# Shaping a minibinder against locust ABD-5

Our target was endocuticle structural glycoprotein ABD-5 from Locusta migratoria, or possibly one domain of it.

Target sequence: QTGKDATIVELTNDNDGLGQYNFAYRTSDGIARQEQGALKNAGSENEALEVQGSYTYKGVDGKDYTVTFVANENGYQPRVQS

The site was a stretch of strands rich in aromatic side chains, bordered by loops. Facing it was an 86-residue helical minibinder.

Starting binder: SEIRELLELELELLKSFLKSSPDISEEEGISIAFSFLQTQVVAYAGNRSSKESKALRRAFYKAVKEKAKTVEDVVEIGEEFLELLQ

A model of the two together, with the target as the first chain:
Amino acid sequence: QTGKDATIVELTNDNDGLGQYNFAYRTSDGIARQEQGALKNAGSENEALEVQGSYTYKGVDGKDYTVTFVANENGYQPRVQS
Amino acid sequence: SEIRELLELELELLKSFLKSSPDISEEEGISIAFSFLQTQVVAYAGNRSSKESKALRRAFYKAVKEKAKTVEDVVEIGEEFLELLQ
């Protein structure tokens, strides 16, 4: 049962309540993720969330992959690295 | 598509993280799930107008604030929104 019960080895979760947040975690089974989010033009008609982040995972081929991304009003814009 | 496959992978990774994280309080788990699912809603809404994308994100926030009591509630609400966007 070891290995299917991943544990958190790192966790950060900060939210300023004003539309900015950042969180990151890493697990014992090799998942890692971090992201920062912010509201652009908060309170206006043009208010939009923008998130920038990355995550690492092990693919089915056994290789480690890192995805960096931006998610905003234009959708999801990833870049995959191995 | 490659983008959709990555978004689906991210959601499965989040679900796995939340299930395997007994050290996270329910309150913190809700916060993390909300932030993640909010990002997913924004990602899926990207081919819509800015006004529509904002409305969807704010509707998701309102639904979570009014209805969610557990981490699972946030995930379920988020998945409902993503289903509408597909």

Every structure and binding effect here came from computation, not experiment. Each round added mutations to the best binder so far, which we'll call the template.

## 1. R48L+S50L

Once R48L+S50L was made, the predicted interaction was strengthened. On the binder's third helix, S50 had only grazed target E73, whereas leucine packed against both N46 and E73 in the target's loops. Loop position 48 had no steady contact either way, so added packing at 50 plausibly helped, despite a lost salt bridge from binder R58. This became the template.

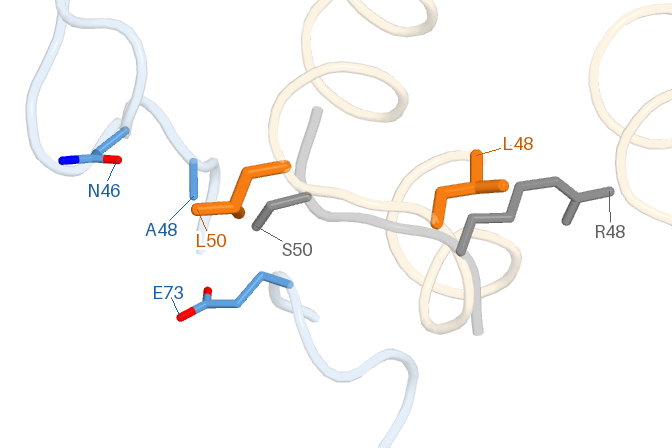
R48L+S50L near target N46, A48 and E73, with old side chains gray, new ones orange and target residues blue. The close-ups each come from a single predicted structure, whose polar contacts are dashed; some don't hold up in repeat predictions, and the text doesn't count them.

## 2. L9I+R57K

L9I+R57K was predicted to leave the binder far less potent. Position 9 still packed on target Y57. But binder R57 had formed a salt bridge with target E47 and rested on L49, and lysine did neither. Keeping the charge was apparently no substitute for arginine's reach and shape.

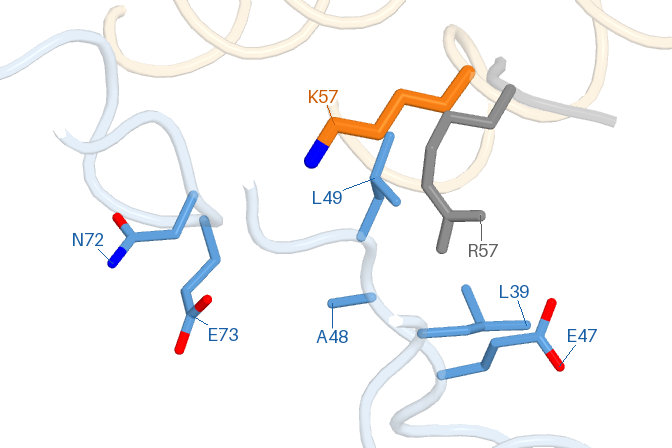
R57K with target E47, L49, N72 and E73.

## 3. L13V+S31T

In the model, L13V+S31T made the binder less sticky. The shorter valine lost leucine's contact with target Y55, and threonine, on the second helix, lost serine's hydrogen bond to target N13. So two conservative swaps each cost a contact.

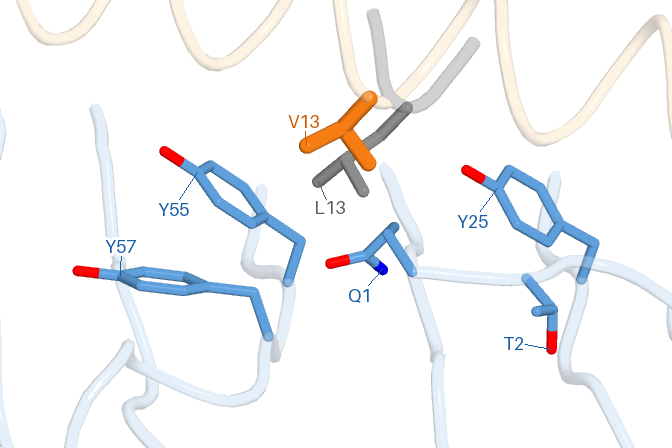
L13V with target Y25, Y55 and Y57.

## 4. E10L+L50F

The E10L+L50F variant showed much poorer predicted binding. It could not be placed reliably, so we can only ask what it gave up. Binder E10 had paired with target R33 and hydrogen-bonded to Y76, and leucine can do neither. Phenylalanine at 50 may also have crowded the target's loops.

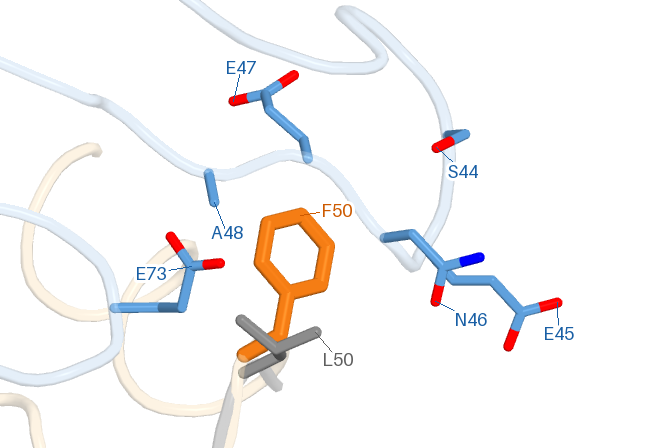
L50F, overlaid on the template's pose, near target N46 and E73.

## 5. L13Y+S21D

With L13Y+S21D, the model suggested, binding would be compromised. Tyrosine traded target Y55 for I31 and Y57, while loop position 21 stayed against target I8. Binder L6 and E10 both lost packing on target Y76, so perhaps the larger ring unsettled the first helix.

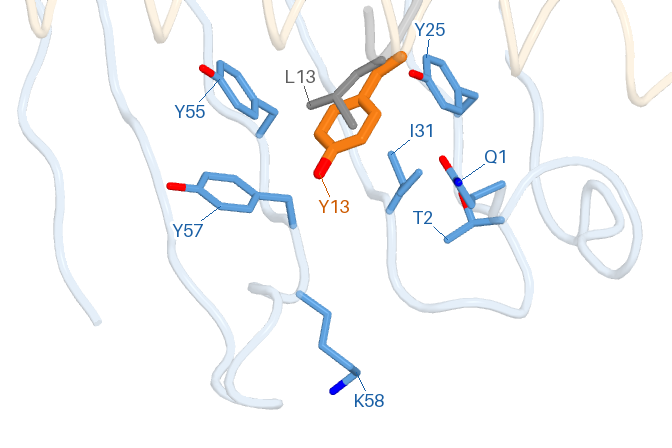
L13Y among target I31, Y55 and Y57.

## 6. F17I+L50A

After F17I+L50A, the computed interaction was weaker. Isoleucine kept phenylalanine's contacts with target I8 and Y25 and added T27, while alanine held target N46 but lost E73. The first helix also lost packing on target Y55 and Y76, which new hydrogen bonds elsewhere apparently did not repay.

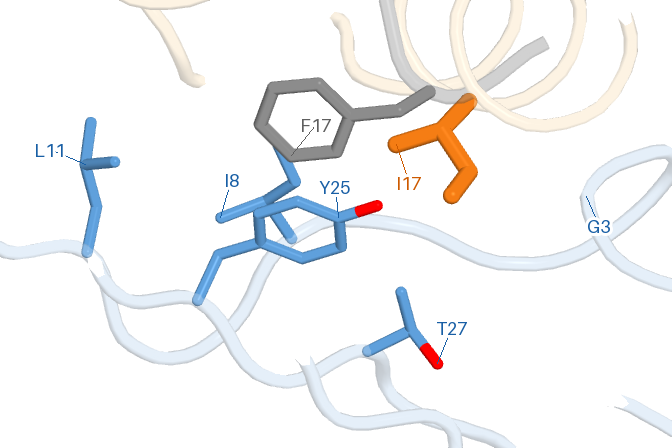
F17I beside target I8, Y25 and T27.

## 7. E10R+S31Y

E10R+S31Y likely made the binder far less potent, and the model found no convincing arrangement. Arginine would bring a positive charge up to target R33, and tyrosine would put a bulky ring where serine had bonded to target N13. Either could have been responsible.

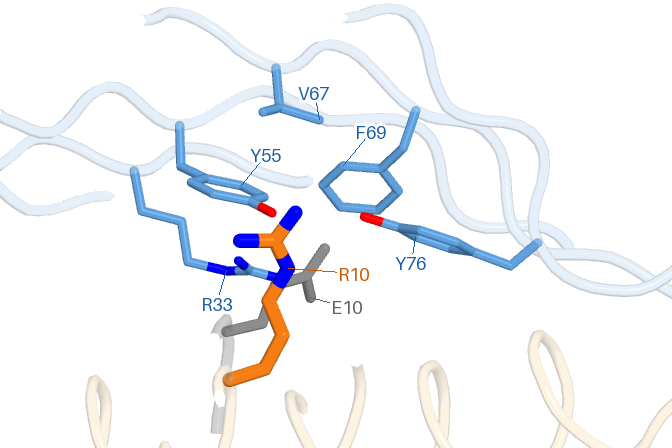
E10R, overlaid on the template's pose, with target R33, Y55 and Y76.

## 8. F17S+R57N

F17S+R57N lowered the binder's predicted stickiness. Little serine kept target I8 but lost Y25, and neutral asparagine gave up the salt bridge to target E47. The binder also shifted, taking its L6 away from target Y76, P78 and V80.

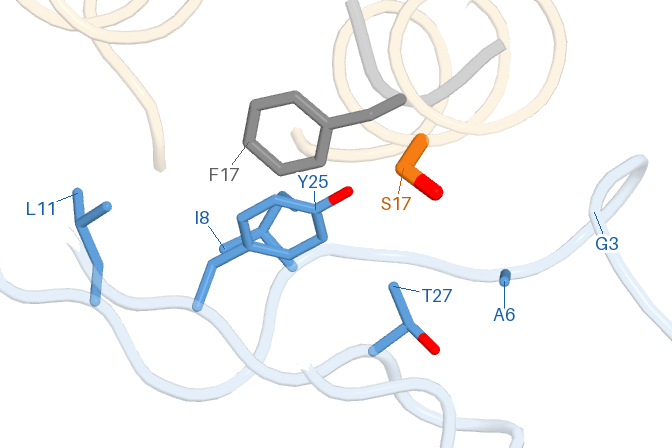
F17S near target I8 and Y25.

## 9. A43Q+K54R

The A43Q+K54R variant showed far poorer modelled binding. Glutamine, like alanine, packed on target Y76, while arginine moved lysine's backbone hydrogen bond from target S44 to E45. The pose shifted, and binder I3 and L6 lost target P78. Perhaps the larger side chains levered the first helix away.

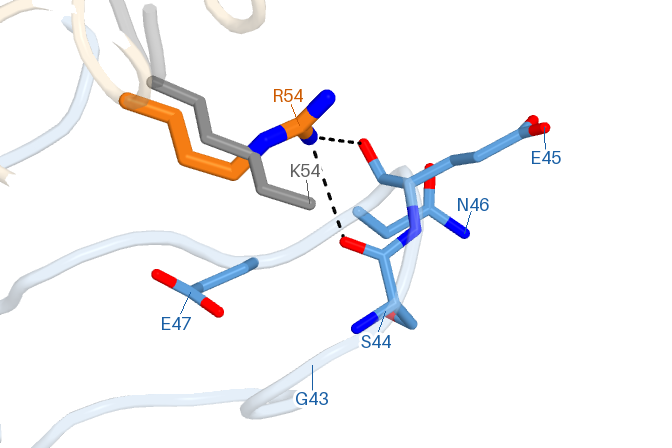
K54R along target S44, E45 and E47.

## 10. S31V+K54F

If S31V+K54F were made, binding would probably be badly compromised. No trustworthy pose emerged. Neither new side chain can hydrogen-bond, so the links from binder S31 to target N13 and from binder K54 to the target's S44 backbone were presumably forfeited.

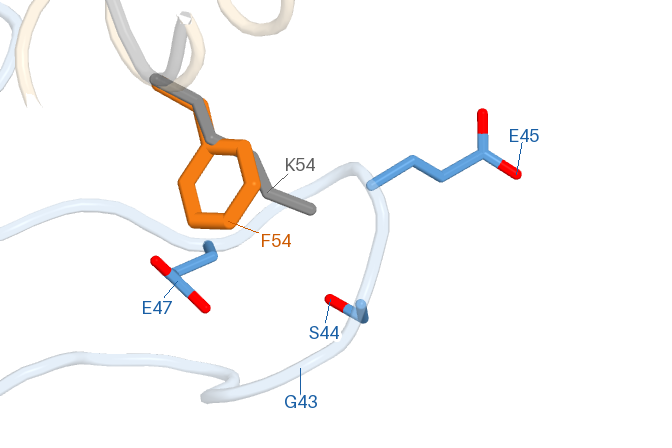
K54F, overlaid on the template's pose, near target S44 and E47.

## 11. F17M+S35N

Once F17M+S35N was made, the predicted interaction was greatly strengthened. Methionine kept target I8 and Y25 and also reached F23, perhaps because it can flex between the rings. Asparagine kept serine's packing on target Y21 and added a hydrogen bond to N15, which binder S31 now bonded to as well. We can't divide the credit, and both mutations entered the template.

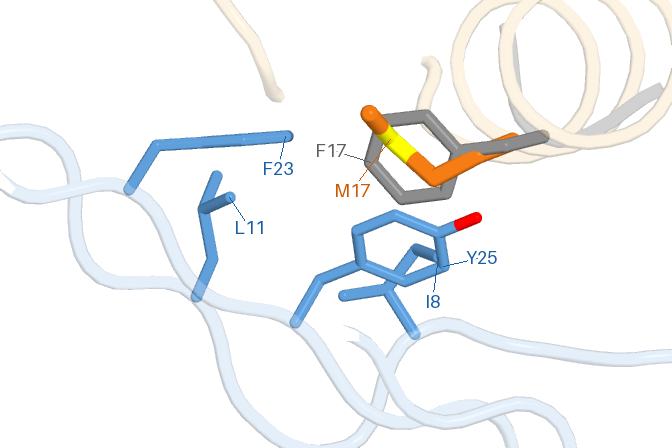
F17M among target I8, F23 and Y25.

## 12. S20L+Q38R

S20L+Q38R was predicted to make the binder more potent. At the end of the first helix, serine had only brushed target A6 and I8, whereas leucine packed on both and on T2. Position 38 lay on target L49 before and after, so the extra nonpolar packing at 20 seemed the likelier cause. We carried both forward.

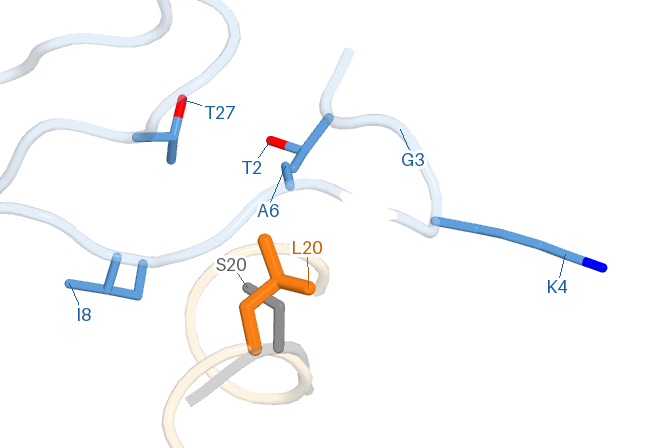
S20L against target T2, A6 and I8.

## 13. L6S+E12T

In the model, L6S+E12T left the binder much less sticky. Leucine had covered target Y76, P78 and V80, and serine retained only Y76. Position 12 had no steady contact in either form, which pointed to the exposed hydrophobic patch as the problem.

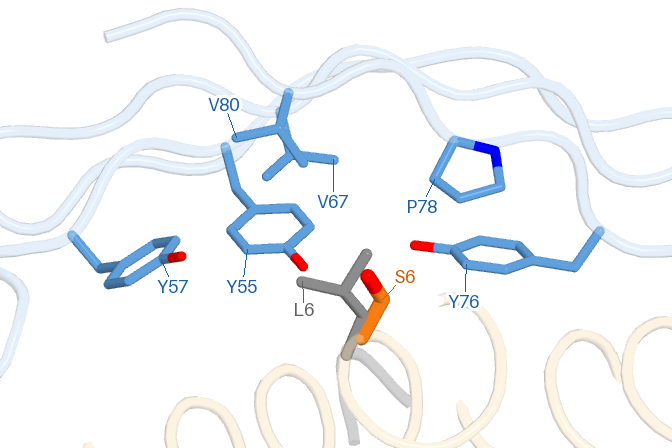
L6S facing target Y76, P78 and V80.

## 14. S21N+G46P

The S21N+G46P variant showed essentially unchanged predicted binding. Asparagine packed a little more on target I8, and proline, like glycine, merely skimmed target E73, N74 and G75. These loop positions seemed tolerant, and the template stayed as it was.

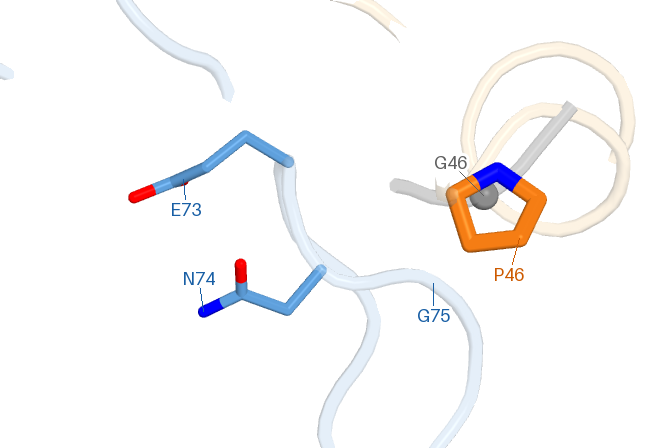
G46P beside target E73, N74 and G75.

## 15. N35W+K54L

With N35W+K54L, binding would probably be severely compromised. The model could not settle on a placement. Tryptophan may have been too large for asparagine's spot by target N15 and Y21, and leucine could not supply lysine's hydrogen bond to the target's S44 backbone.

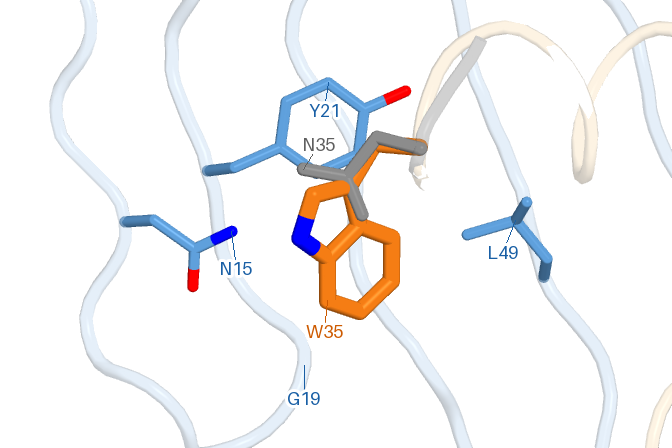
N35W near target N15 and Y21.

## 16. L20K+R38I

After L20K+R38I, the computed interaction was sharply undermined. Lysine gained a salt bridge with target D29 but lost leucine's packing on T2 and I8, and isoleucine let go of target L49. Notice that the new charge pair apparently could not make up for those losses.

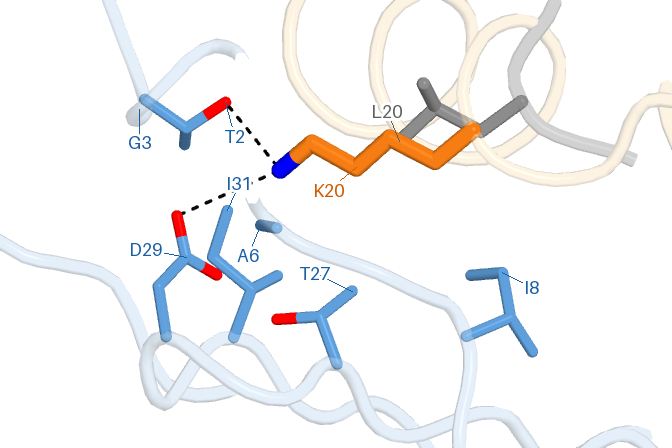
L20K with target T2, A6, I8 and D29.

## 17. E10M+G46Q

E10M+G46Q was expected to render the binder far less potent. Methionine packed on target Y55, F69 and Y76, but surrendered glutamate's salt bridge to R33 and its hydrogen bonds to both tyrosines. Position 46 remained peripheral, so those polar losses were the likely explanation.

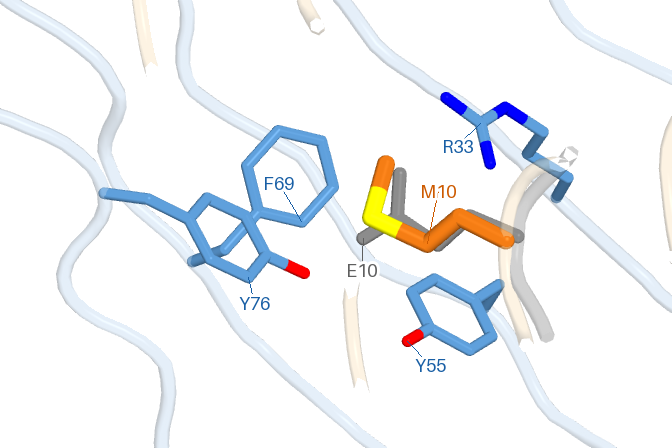
E10M among target R33, Y55, F69 and Y76.

## What this target wants

The best design came from round 12 and carried F17M+S20L+S35N+Q38R+R48L+S50L. Its modelled interface was confident, and its predicted binding was far better than at the start.

Final binder: SEIRELLELELELLKSMLKLSPDISEEEGISIAFNFLRTQVVAYAGNLSLKESKALRRAFYKAVKEKAKTVEDVVEIGEEFLELLQ

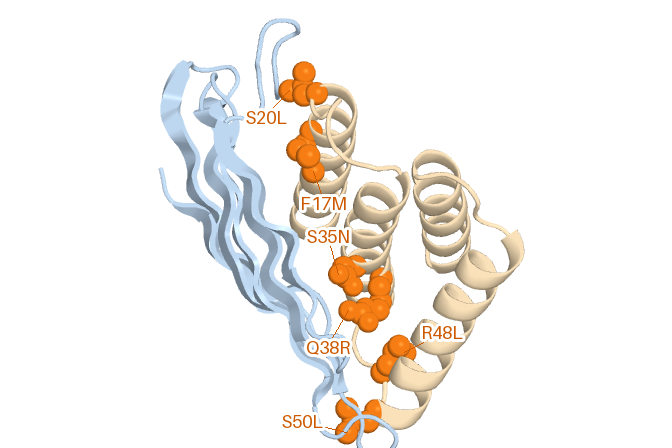
The final complex, with the target pale blue, the binder pale orange and side chains that differ from the start as orange spheres.

So what did the predictions favor, remembering that mutations always came in pairs? On the first helix, they favored medium-sized hydrophobic side chains: L6 over target Y76, P78 and V80, L13 on target Y55, M17 among target I8, F23 and Y25, and L20 on target T2, A6 and I8. In their midst they favored acidic E10, answering target R33 and its neighboring tyrosines.

On the second helix, the preference was for compact hydrogen-bonding residues, S31 and N35, facing target N13 and N15, with R38 lying on target L49. On the third, it was for L50 against the target's loops, K54 at the target's S44 backbone and R57 paired with target E47.

The predictions argued against shrinking the hydrophobic anchors, putting large rings at binder positions 13, 31, 35, 50 or 54, and replacing the polar anchors with greasy residues. Even swapping lysine and arginine at 54 or 57 came with large predicted losses, suggesting that geometry mattered as well as charge.